Interviewer: Which surface of the target does this nanobody cover?

Designer: The target is a BrnT family toxin from Hyphomicrobiales. The nanobody covers an aromatic patch formed by a helix and strands, the neighbouring loops, and the N-terminal stretch. All structures and mutation outcomes here are computed predictions, not measurements.

Interviewer: The target sequence is: MQHKYTWDEPKRVSNIEKHGIDFQDAVEVFSDPDALSFRSSAEHNEDRYLTIGRCNGRVITVVFTWRDEAIRLISARAARKEERQRYGP

The starting nanobody, numbered sequentially rather than by an antibody scheme, is: QVQLVESGGGLVQPGGSLRLSCAASGFTFRNYIMNWYRQVPGQGLEWVTSIIHAGAAGYADSVKGRFTVSRDNPKSTVSLQMNSLKPEDTGVYYCMARSLLDDDDYHWGQGTQVTVSS

Predicted starting complex, target first:
Amino acid sequence: MQHKYTWDEPKRVSNIEKHGIDFQDAVEVFSDPDALSFRSSAEHNEDRYLTIGRCNGRVITVVFTWRDEAIRLISARAARKEERQRYGP
Amino acid sequence: QVQLVESGGGLVQPGGSLRLSCAASGFTFRNYIMNWYRQVPGQGLEWVTSIIHAGAAGYADSVKGRFTVSRDNPKSTVSLQMNSLKPEDTGVYYCMARSLLDDDDYHWGQGTQVTVSS
């Protein structure tokens, strides 16, 4: 049985160190009814997406790609000013 | 009662198109990844596409560029537009809903037959 989320474990650790956000918590954005998603610029023949949503009361941005049926997290960070304005209050 | 009801299957010639639909009820649609899988004769179940509430979609390599998934959140429906169909696309297509909140919460439809033949 495939997990619905996957990530690179060293990247999960470095994301906590750099941004204070654990991928295990960041997946909360995918169940946020007010979340917004945008296609990011494609690189290396791989489509990437940004999802802006609420996690632990904060608005964050999760970068991900689809790996087969799984959502593969690439990074999670605090939303930028423009992204927060698009998300709303 | 959770229900997923697929429709739109049929017989089509190679190069043709079909649009499948899946009507969902009995659960909070936005909390689910919506998926299409297919059962090809003589092969196992194959993932085709997934789509989250906010509209980001993933596709199997074998269908990229030919198939487009969409979801209508107010109507609790998911659709699969299948273009440039090939005999290899023949199979039973299943709608599947997988909860974003609970790993053990998933539901399958009964399937709709797609046959691509001359």
């Amino acid at each position: 049985m495939q997990h619905k989320y996957t990530w690179d474990e060293p990247k999960r650790v470095s994301n906590i160190e750099k941004h204070g956000i654990d991928f295990q918590d960041a997946v909360e954005v995918f169940s946020d009814p007010d979340a917004l998603s945008f296609r990011s610029s494609a690189e290396h023949n791989e489509d990437r997406y940004l999802t802006i949503g609420r996690c632990n009361g904060r608005v964050i941005t999760v970068v991900f790609t689809w790996r087969d049926e799984a959502i593969r997290l690439i990074s999670a960070r605090a939303a930028r000013k423009e992204e927060r304005q698009r998300y709303g209050p | 009662q959770v229900q997923l009801v697929e429709s739109g299957g049929g017989l089509v010639q190679p190069g043709g198109s079909l649009r499948l639909s899946c009507a969902a009820s009995g659960f909070t649609f936005r909390n689910y990844i919506m998926n299409w899988y297919r059962q090809v004769p003589g092969q196992g179940l194959e993932w085709v596409t997934s789509i989250i509430h906010a509209g980001a979609a993933g596709y199997a390599d074998s269908v990229k560029g030919r198939f487009t998934v969409s979801r209508d959140n107010p109507k609790s429906t998911v659709s699969l537009q299948m273009n440039s169909l090939k005999p290899e696309d023949t199979g039973v297509y299943y709608c599947m809903a997988r909860s974003l909140l609970d790993d053990d919460d998933y539901h399958w439809g009964q399937g709709t037959q797609v046959t691509v033949s001359s």

The first round is L100P in CDR3, where leucine rests against target F30 and S31. Is that positive, negative or null for predicted affinity?

Designer: Positive, most likely, so it becomes the current lead. Proline keeps both contacts and adds a backbone hydrogen bond to target Y5, while binder L101 reaches target V27. The ring may hold the loop in a suitable shape.

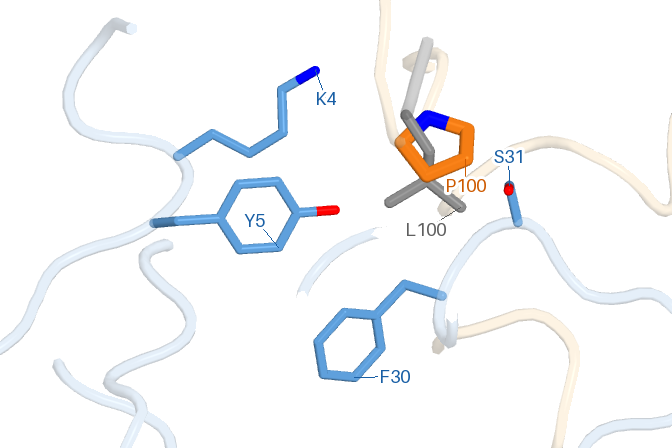
L100P beside target K4, Y5, F30 and S31, with the old side chain gray, the new one orange and target residues blue. The close-ups each come from a single predicted structure, whose polar contacts are dashed; the text counts only contacts that most of the models share.

Interviewer: I52D changes a CDR2 isoleucine nestled against target F30, F64 and W66. Is it predicted to be a poorer binder than the current lead?

Designer: Yes, far poorer, and no reliable pose emerges. Burying a charge among aromatic rings is probably too costly.

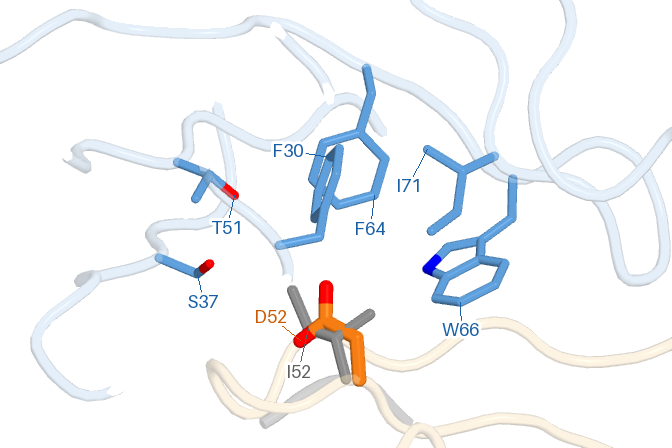
I52D laid onto the earlier design's pose, near target F30, F64 and W66.

Interviewer: In CDR3, the S99 backbone hydrogen-bonds to target K4. Would binding be better or worse after S99P?

Designer: Neither, it is predicted to be similar, so serine stays. Proline keeps that bond, which needs no particular side chain, and the binder's D102 backbone adds another to K4 without evident benefit.

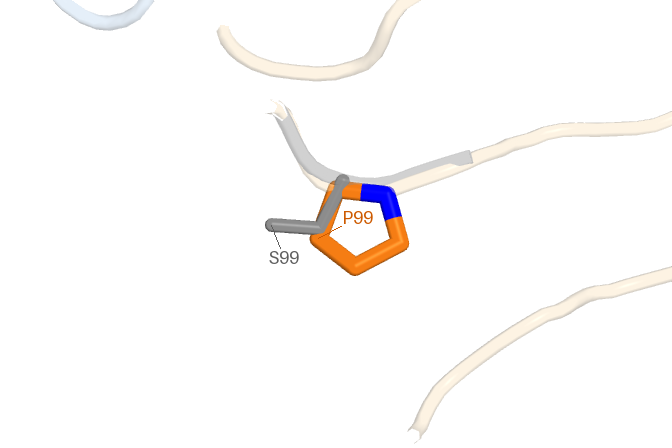
S99P, with no target residue near enough to be drawn.

Interviewer: H53N replaces a CDR2 histidine that leans on target P33 and bonds to its backbone. Is predicted binding up, down or flat?

Designer: Up, and it is carried forward. Asparagine bonds to the target's D32 backbone instead, and binder A54 gains contact with target A35. A smaller polar group may fit this loop more closely.

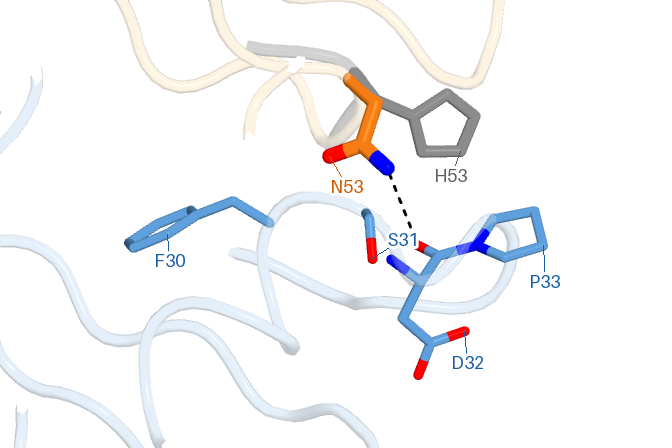
H53N alongside target F30, S31, D32 and P33.

Interviewer: In CDR2, A54 lies against target A35, L36 and S37, while R98 in CDR3 touches target K4. How would you rate A54Q/R98G for expected affinity?

Designer: Strongly negative, most likely. Glutamine keeps those contacts and bonds to the target's D32 backbone, but binder N53 loses its own bond there. G98 has no stable contact. Either mutation could be responsible.

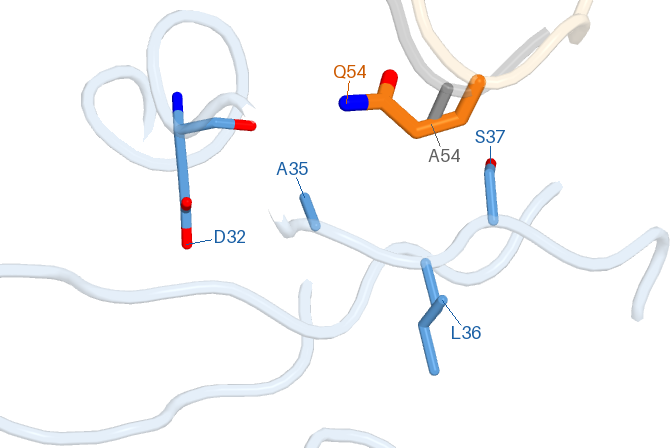
A54Q near target D32, A35, L36 and S37.

Interviewer: A54P changes that same alanine. Is this a poorer binder in the predictions?

Designer: No, an equivalent one, so the current lead stands. Proline covers the same residues, binder N53 bonds to the target's P33 backbone, and the binder's G55 backbone bonds to target S37. The ring seems to fit, though the extra bonds bring no clear gain.

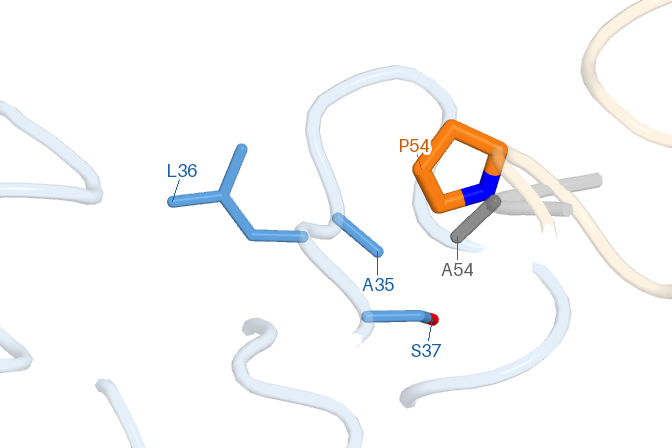
A54P against target A35, L36 and S37.

Interviewer: Binder P100 bonds to target Y5 and touches F30 and S31. Would binding be better or worse after the reversal, P100L?

Designer: Far worse, by prediction. Leucine touches all three but loses the bond, and binder L101 leaves target V27 and S31. Binder R98 also approaches the like-charged target K4. Proline probably organizes its neighbours.

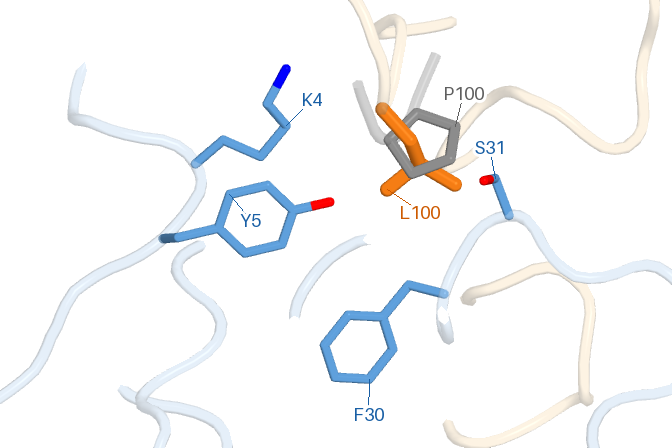
P100L beside target K4, Y5, F30 and S31.

Interviewer: A54N/P100V changes both the alanine on target A35 through S37 and that proline. Up, down or flat for modelled binding?

Designer: Down. N54 hydrogen-bonds to target S37 but gives up alanine's packing. Valine retains proline's contacts, yet binder L101 loses target S31 and binder A56 loses target Y49. New contacts with target K4 apparently do not compensate, and the two mutations' effects cannot be separated.

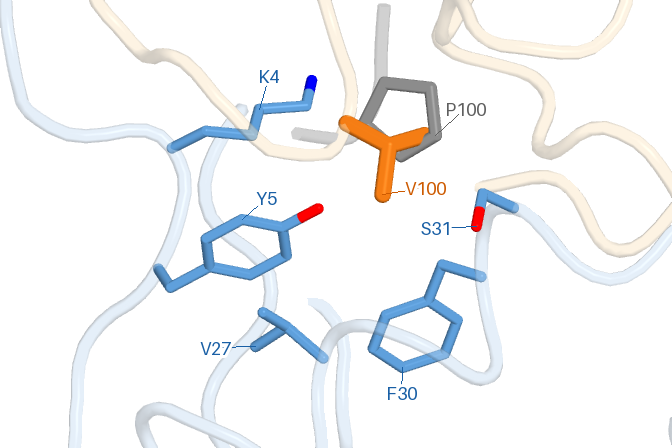
P100V near target Y5, V27, F30 and S31.

Interviewer: In CDR1, N31 only grazes target S31 and P33. Rate N31S for predicted affinity.

Designer: Positive, most likely, and it joins the current lead. The binder's new serine settles against target S31 and bonds to its backbone. Binder N53 also gains a bond to the target's V29 backbone and contact with F30. The shorter side chain may permit a closer approach.

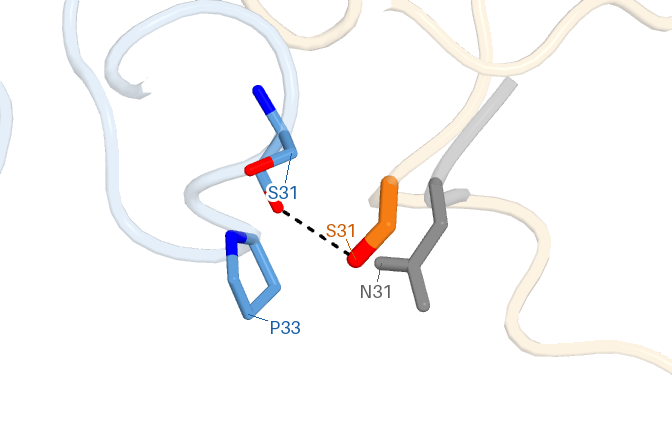
Binder mutation N31S facing target S31 and P33.

Interviewer: Binder N53 now bonds to the backbone of target V29, F30 and D32, while D102 in CDR3 brushes target K4. Is N53T/D102M expected to be a poorer binder?

Designer: No, a comparable one, and it is not kept. Threonine trades those bonds for contact with target P33, while the M102 backbone bonds to target K4. Losses and gains might cancel, or both might be small.

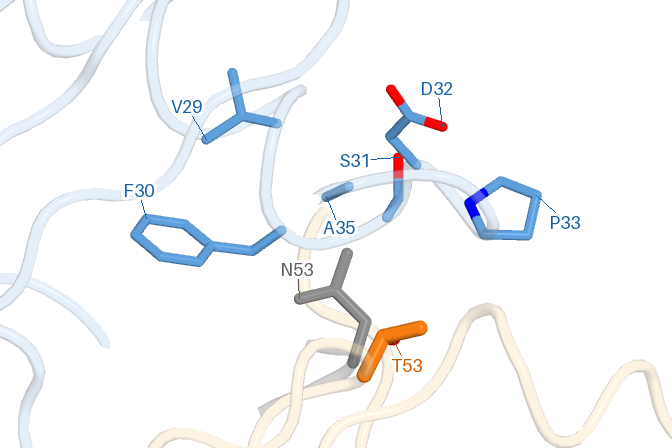
N53T beside target V29, F30, D32 and P33.

Interviewer: A54P/D103S changes the alanine on target A35 through S37 and a CDR3 aspartate salt-bridged to target K4. Better or worse?

Designer: Better binding is predicted, and both are carried forward. Proline keeps alanine's contacts, while S103 touches and hydrogen-bonds to target Q2. Binder R98 also reaches Q2, and the binder's A56 backbone bonds to target W66. Binder N53 exchanges target V29 and F30 for P33. A54P alone is neutral on an earlier lead, which points to D103S or the combination.

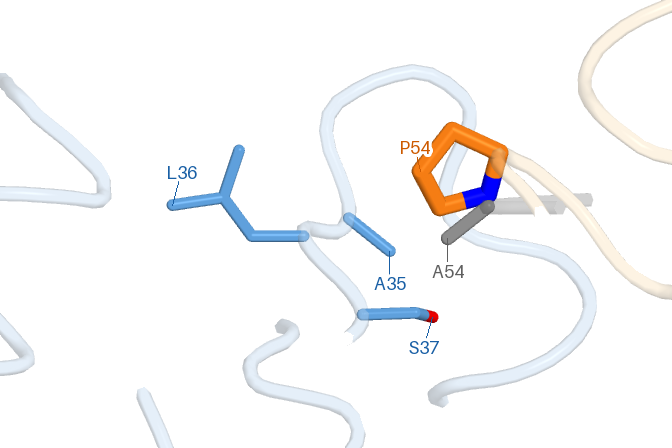
A54P next to target A35, L36 and S37.

Interviewer: In CDR2, G58 hardly meets target W66. Is computed binding up, down or flat after G58Q?

Designer: Sharply down, with no trustworthy placement of the binder. There may be no room for a side chain, or the backbone may need glycine's flexibility.

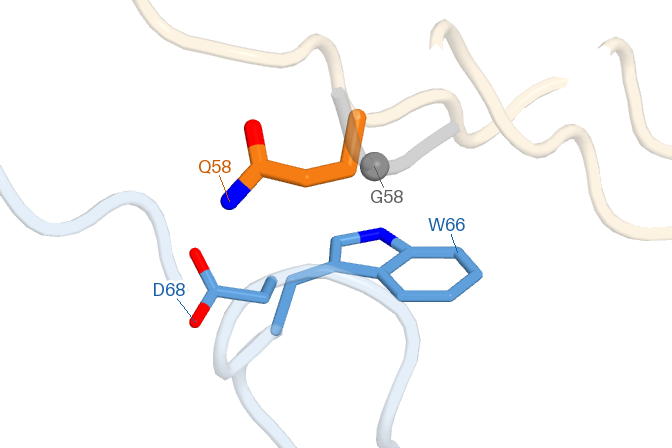
G58Q near target W66 and D68.

Interviewer: P54G removes the ring resting on target A35, L36 and S37. Positive, negative or null for predicted affinity?

Designer: Negative, most likely. Glycine only skims A35 and S37, and binder A56 loses its bond to target W66. Less packing and a looser loop are plausible causes.

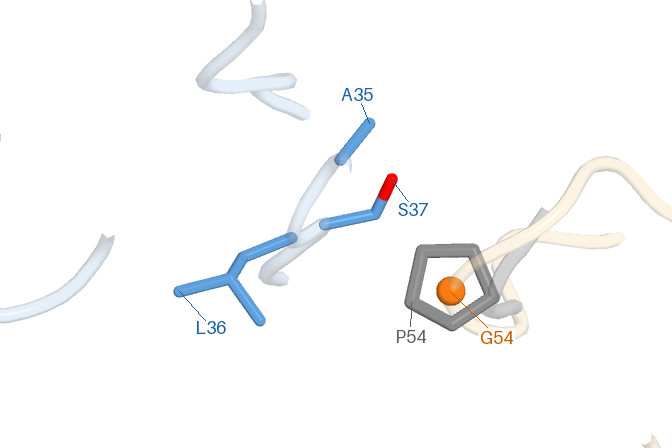
P54G opposite target A35, L36 and S37.

Interviewer: In CDR2, G55 grazes target S37, while binder S103 bonds to target Q2. Is G55D/S103N modelled as a poorer binder?

Designer: Yes, much poorer. D55 finds no lasting partner, and N103 merely brushes target H3 and K4. Binder R98 shifts from target Q2 and H3 toward the positive K4. Repulsion may contribute, but neither mutation is isolated.

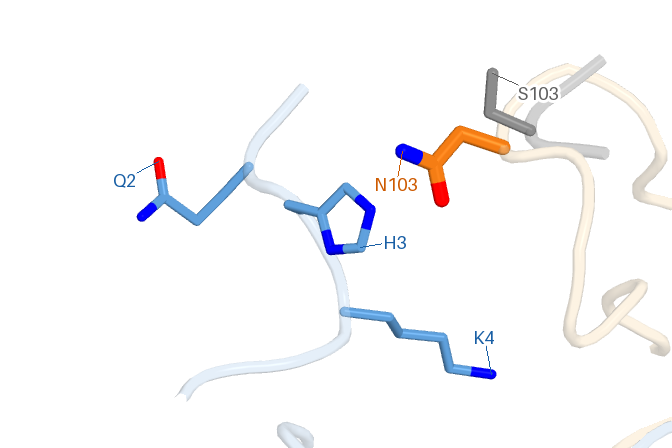
S103N beside target Q2, H3 and K4.

Interviewer: In CDR2, S50 sits against target W66. Would the nanobody bind better or worse after S50G?

Designer: Neither, it is expected to be similar, and serine stays. Glycine nearly loses W66, as binder I52 does entirely, but framework W47 picks it up and binder A56 reaches target F64. The neighbours seem to compensate.

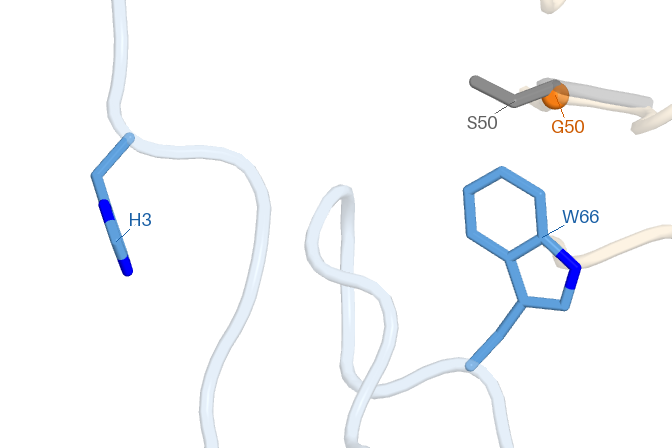
S50G near target H3 and W66.

Interviewer: Binder S31 bonds to the target's S31 backbone, and L101 in CDR3 covers target V27, E28 and S31. Up, down or flat after S31Q/L101G?

Designer: Predicted binding is far down. Glutamine makes only glancing contact, and glycine gives up the helix for a backbone bond to target K4. Binder N53 also loses its bond to target D32. Either mutation could loosen the hold around the helix.

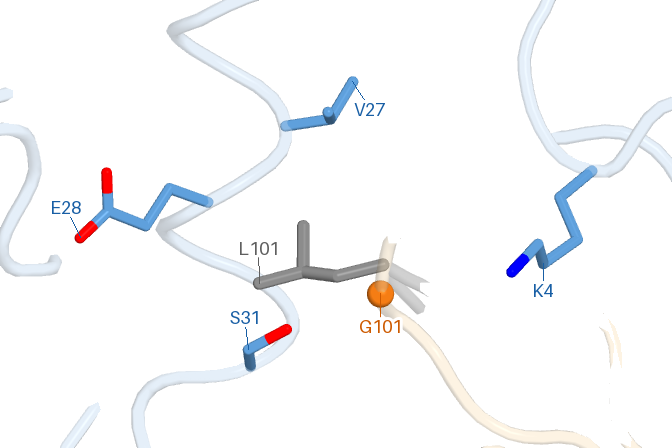
L101G near target K4, V27, E28 and S31.

Interviewer: P54V replaces the proline on target A35, L36 and S37. How does it rate for expected affinity?

Designer: Negative, most likely. Valine touches the same residues, so local contacts do not explain it. Binder N53 changes partners and binder A56 loses its bond to target W66, suggesting a shift in CDR2.

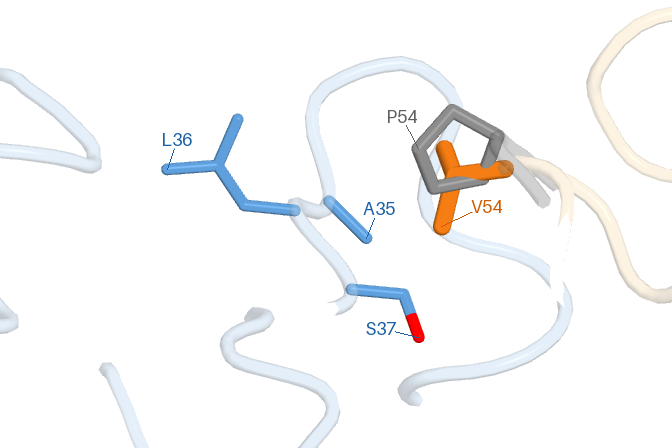
P54V against target A35, L36 and S37.

Interviewer: This round applies P100L to the current lead, whose proline still bonds to target Y5 and touches F30 and S31. Is a poorer binder predicted?

Designer: Yes, far poorer. Leucine keeps the packing but loses the Y5 bond, and binder S31 and N53 lose their bonds to the target backbone. Proline's influence seems to extend to the other binding loops.

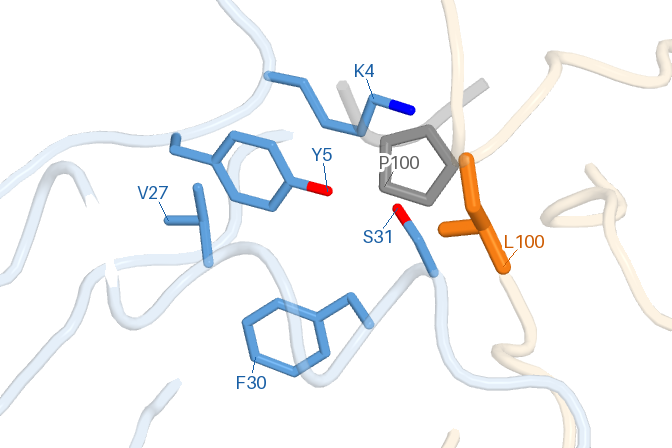
P100L among target Y5, V27, F30 and S31.

Interviewer: Binder N53 bonds to the backbone of target D32 and P33, and binder S103 to target Q2. Better or worse after N53Y/S103N?

Designer: Much worse, according to the prediction. Tyrosine touches and bonds to P33 but loses D32, while N103 switches to target K4. Binder S31 and A56 lose their hydrogen bonds too. Tyrosine may be too bulky, but S103N appears in another much poorer pair, so blame is uncertain.

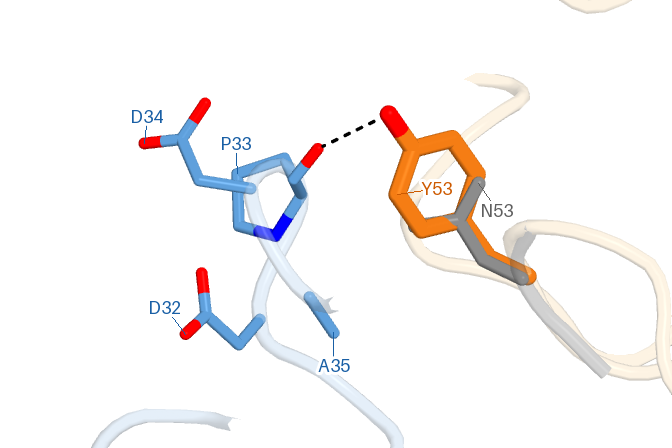
N53Y beside target D32, P33, D34 and A35.

Interviewer: Which design comes out best overall?

Designer: The one carrying N31S/H53N/A54P/L100P/D103S. It is predicted to bind far better than the start, with a confidently modelled interface.

Its sequence is: QVQLVESGGGLVQPGGSLRLSCAASGFTFRSYIMNWYRQVPGQGLEWVTSIINPGAAGYADSVKGRFTVSRDNPKSTVSLQMNSLKPEDTGVYYCMARSPLDSDDYHWGQGTQVTVSS

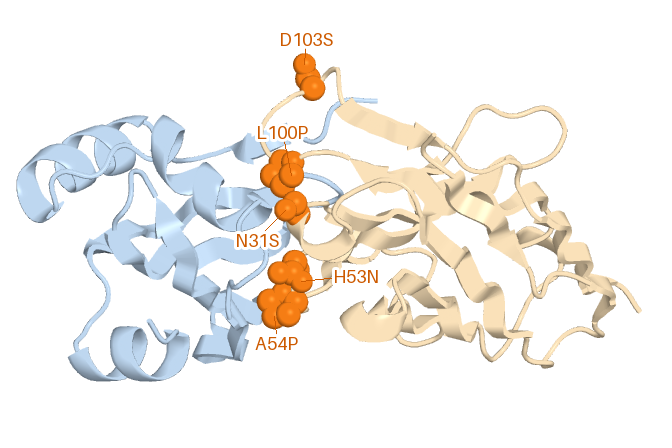
The final complex, with the target pale blue, the binder pale orange and side chains that differ from the start as orange spheres.

Interviewer: What does this target want from a binder?

Designer: The predictions favor a hydrophobic centre, with binder I52 on target F30, F64 and W66, and binder P100 and L101 along the helix. Proline at 100 consistently beats leucine. At binder position 54, proline beats glycine and valine, although alanine matches it on an earlier lead.

Around that centre, they favor small polar side chains: binder S31 and N53 bonding to the target backbone from S31 to P33 and, less certainly, binder S103 meeting target Q2. Framework Y37 and W47 contact the target's D68 and E69 loop, though neither is varied.

They argue against aspartate at binder position 52, glutamine at 58 and leucine at 100. Bulk at 31 or 53, asparagine at 103 and glycine at 98 or 101 also look unfavorable, but that evidence comes only from paired mutations.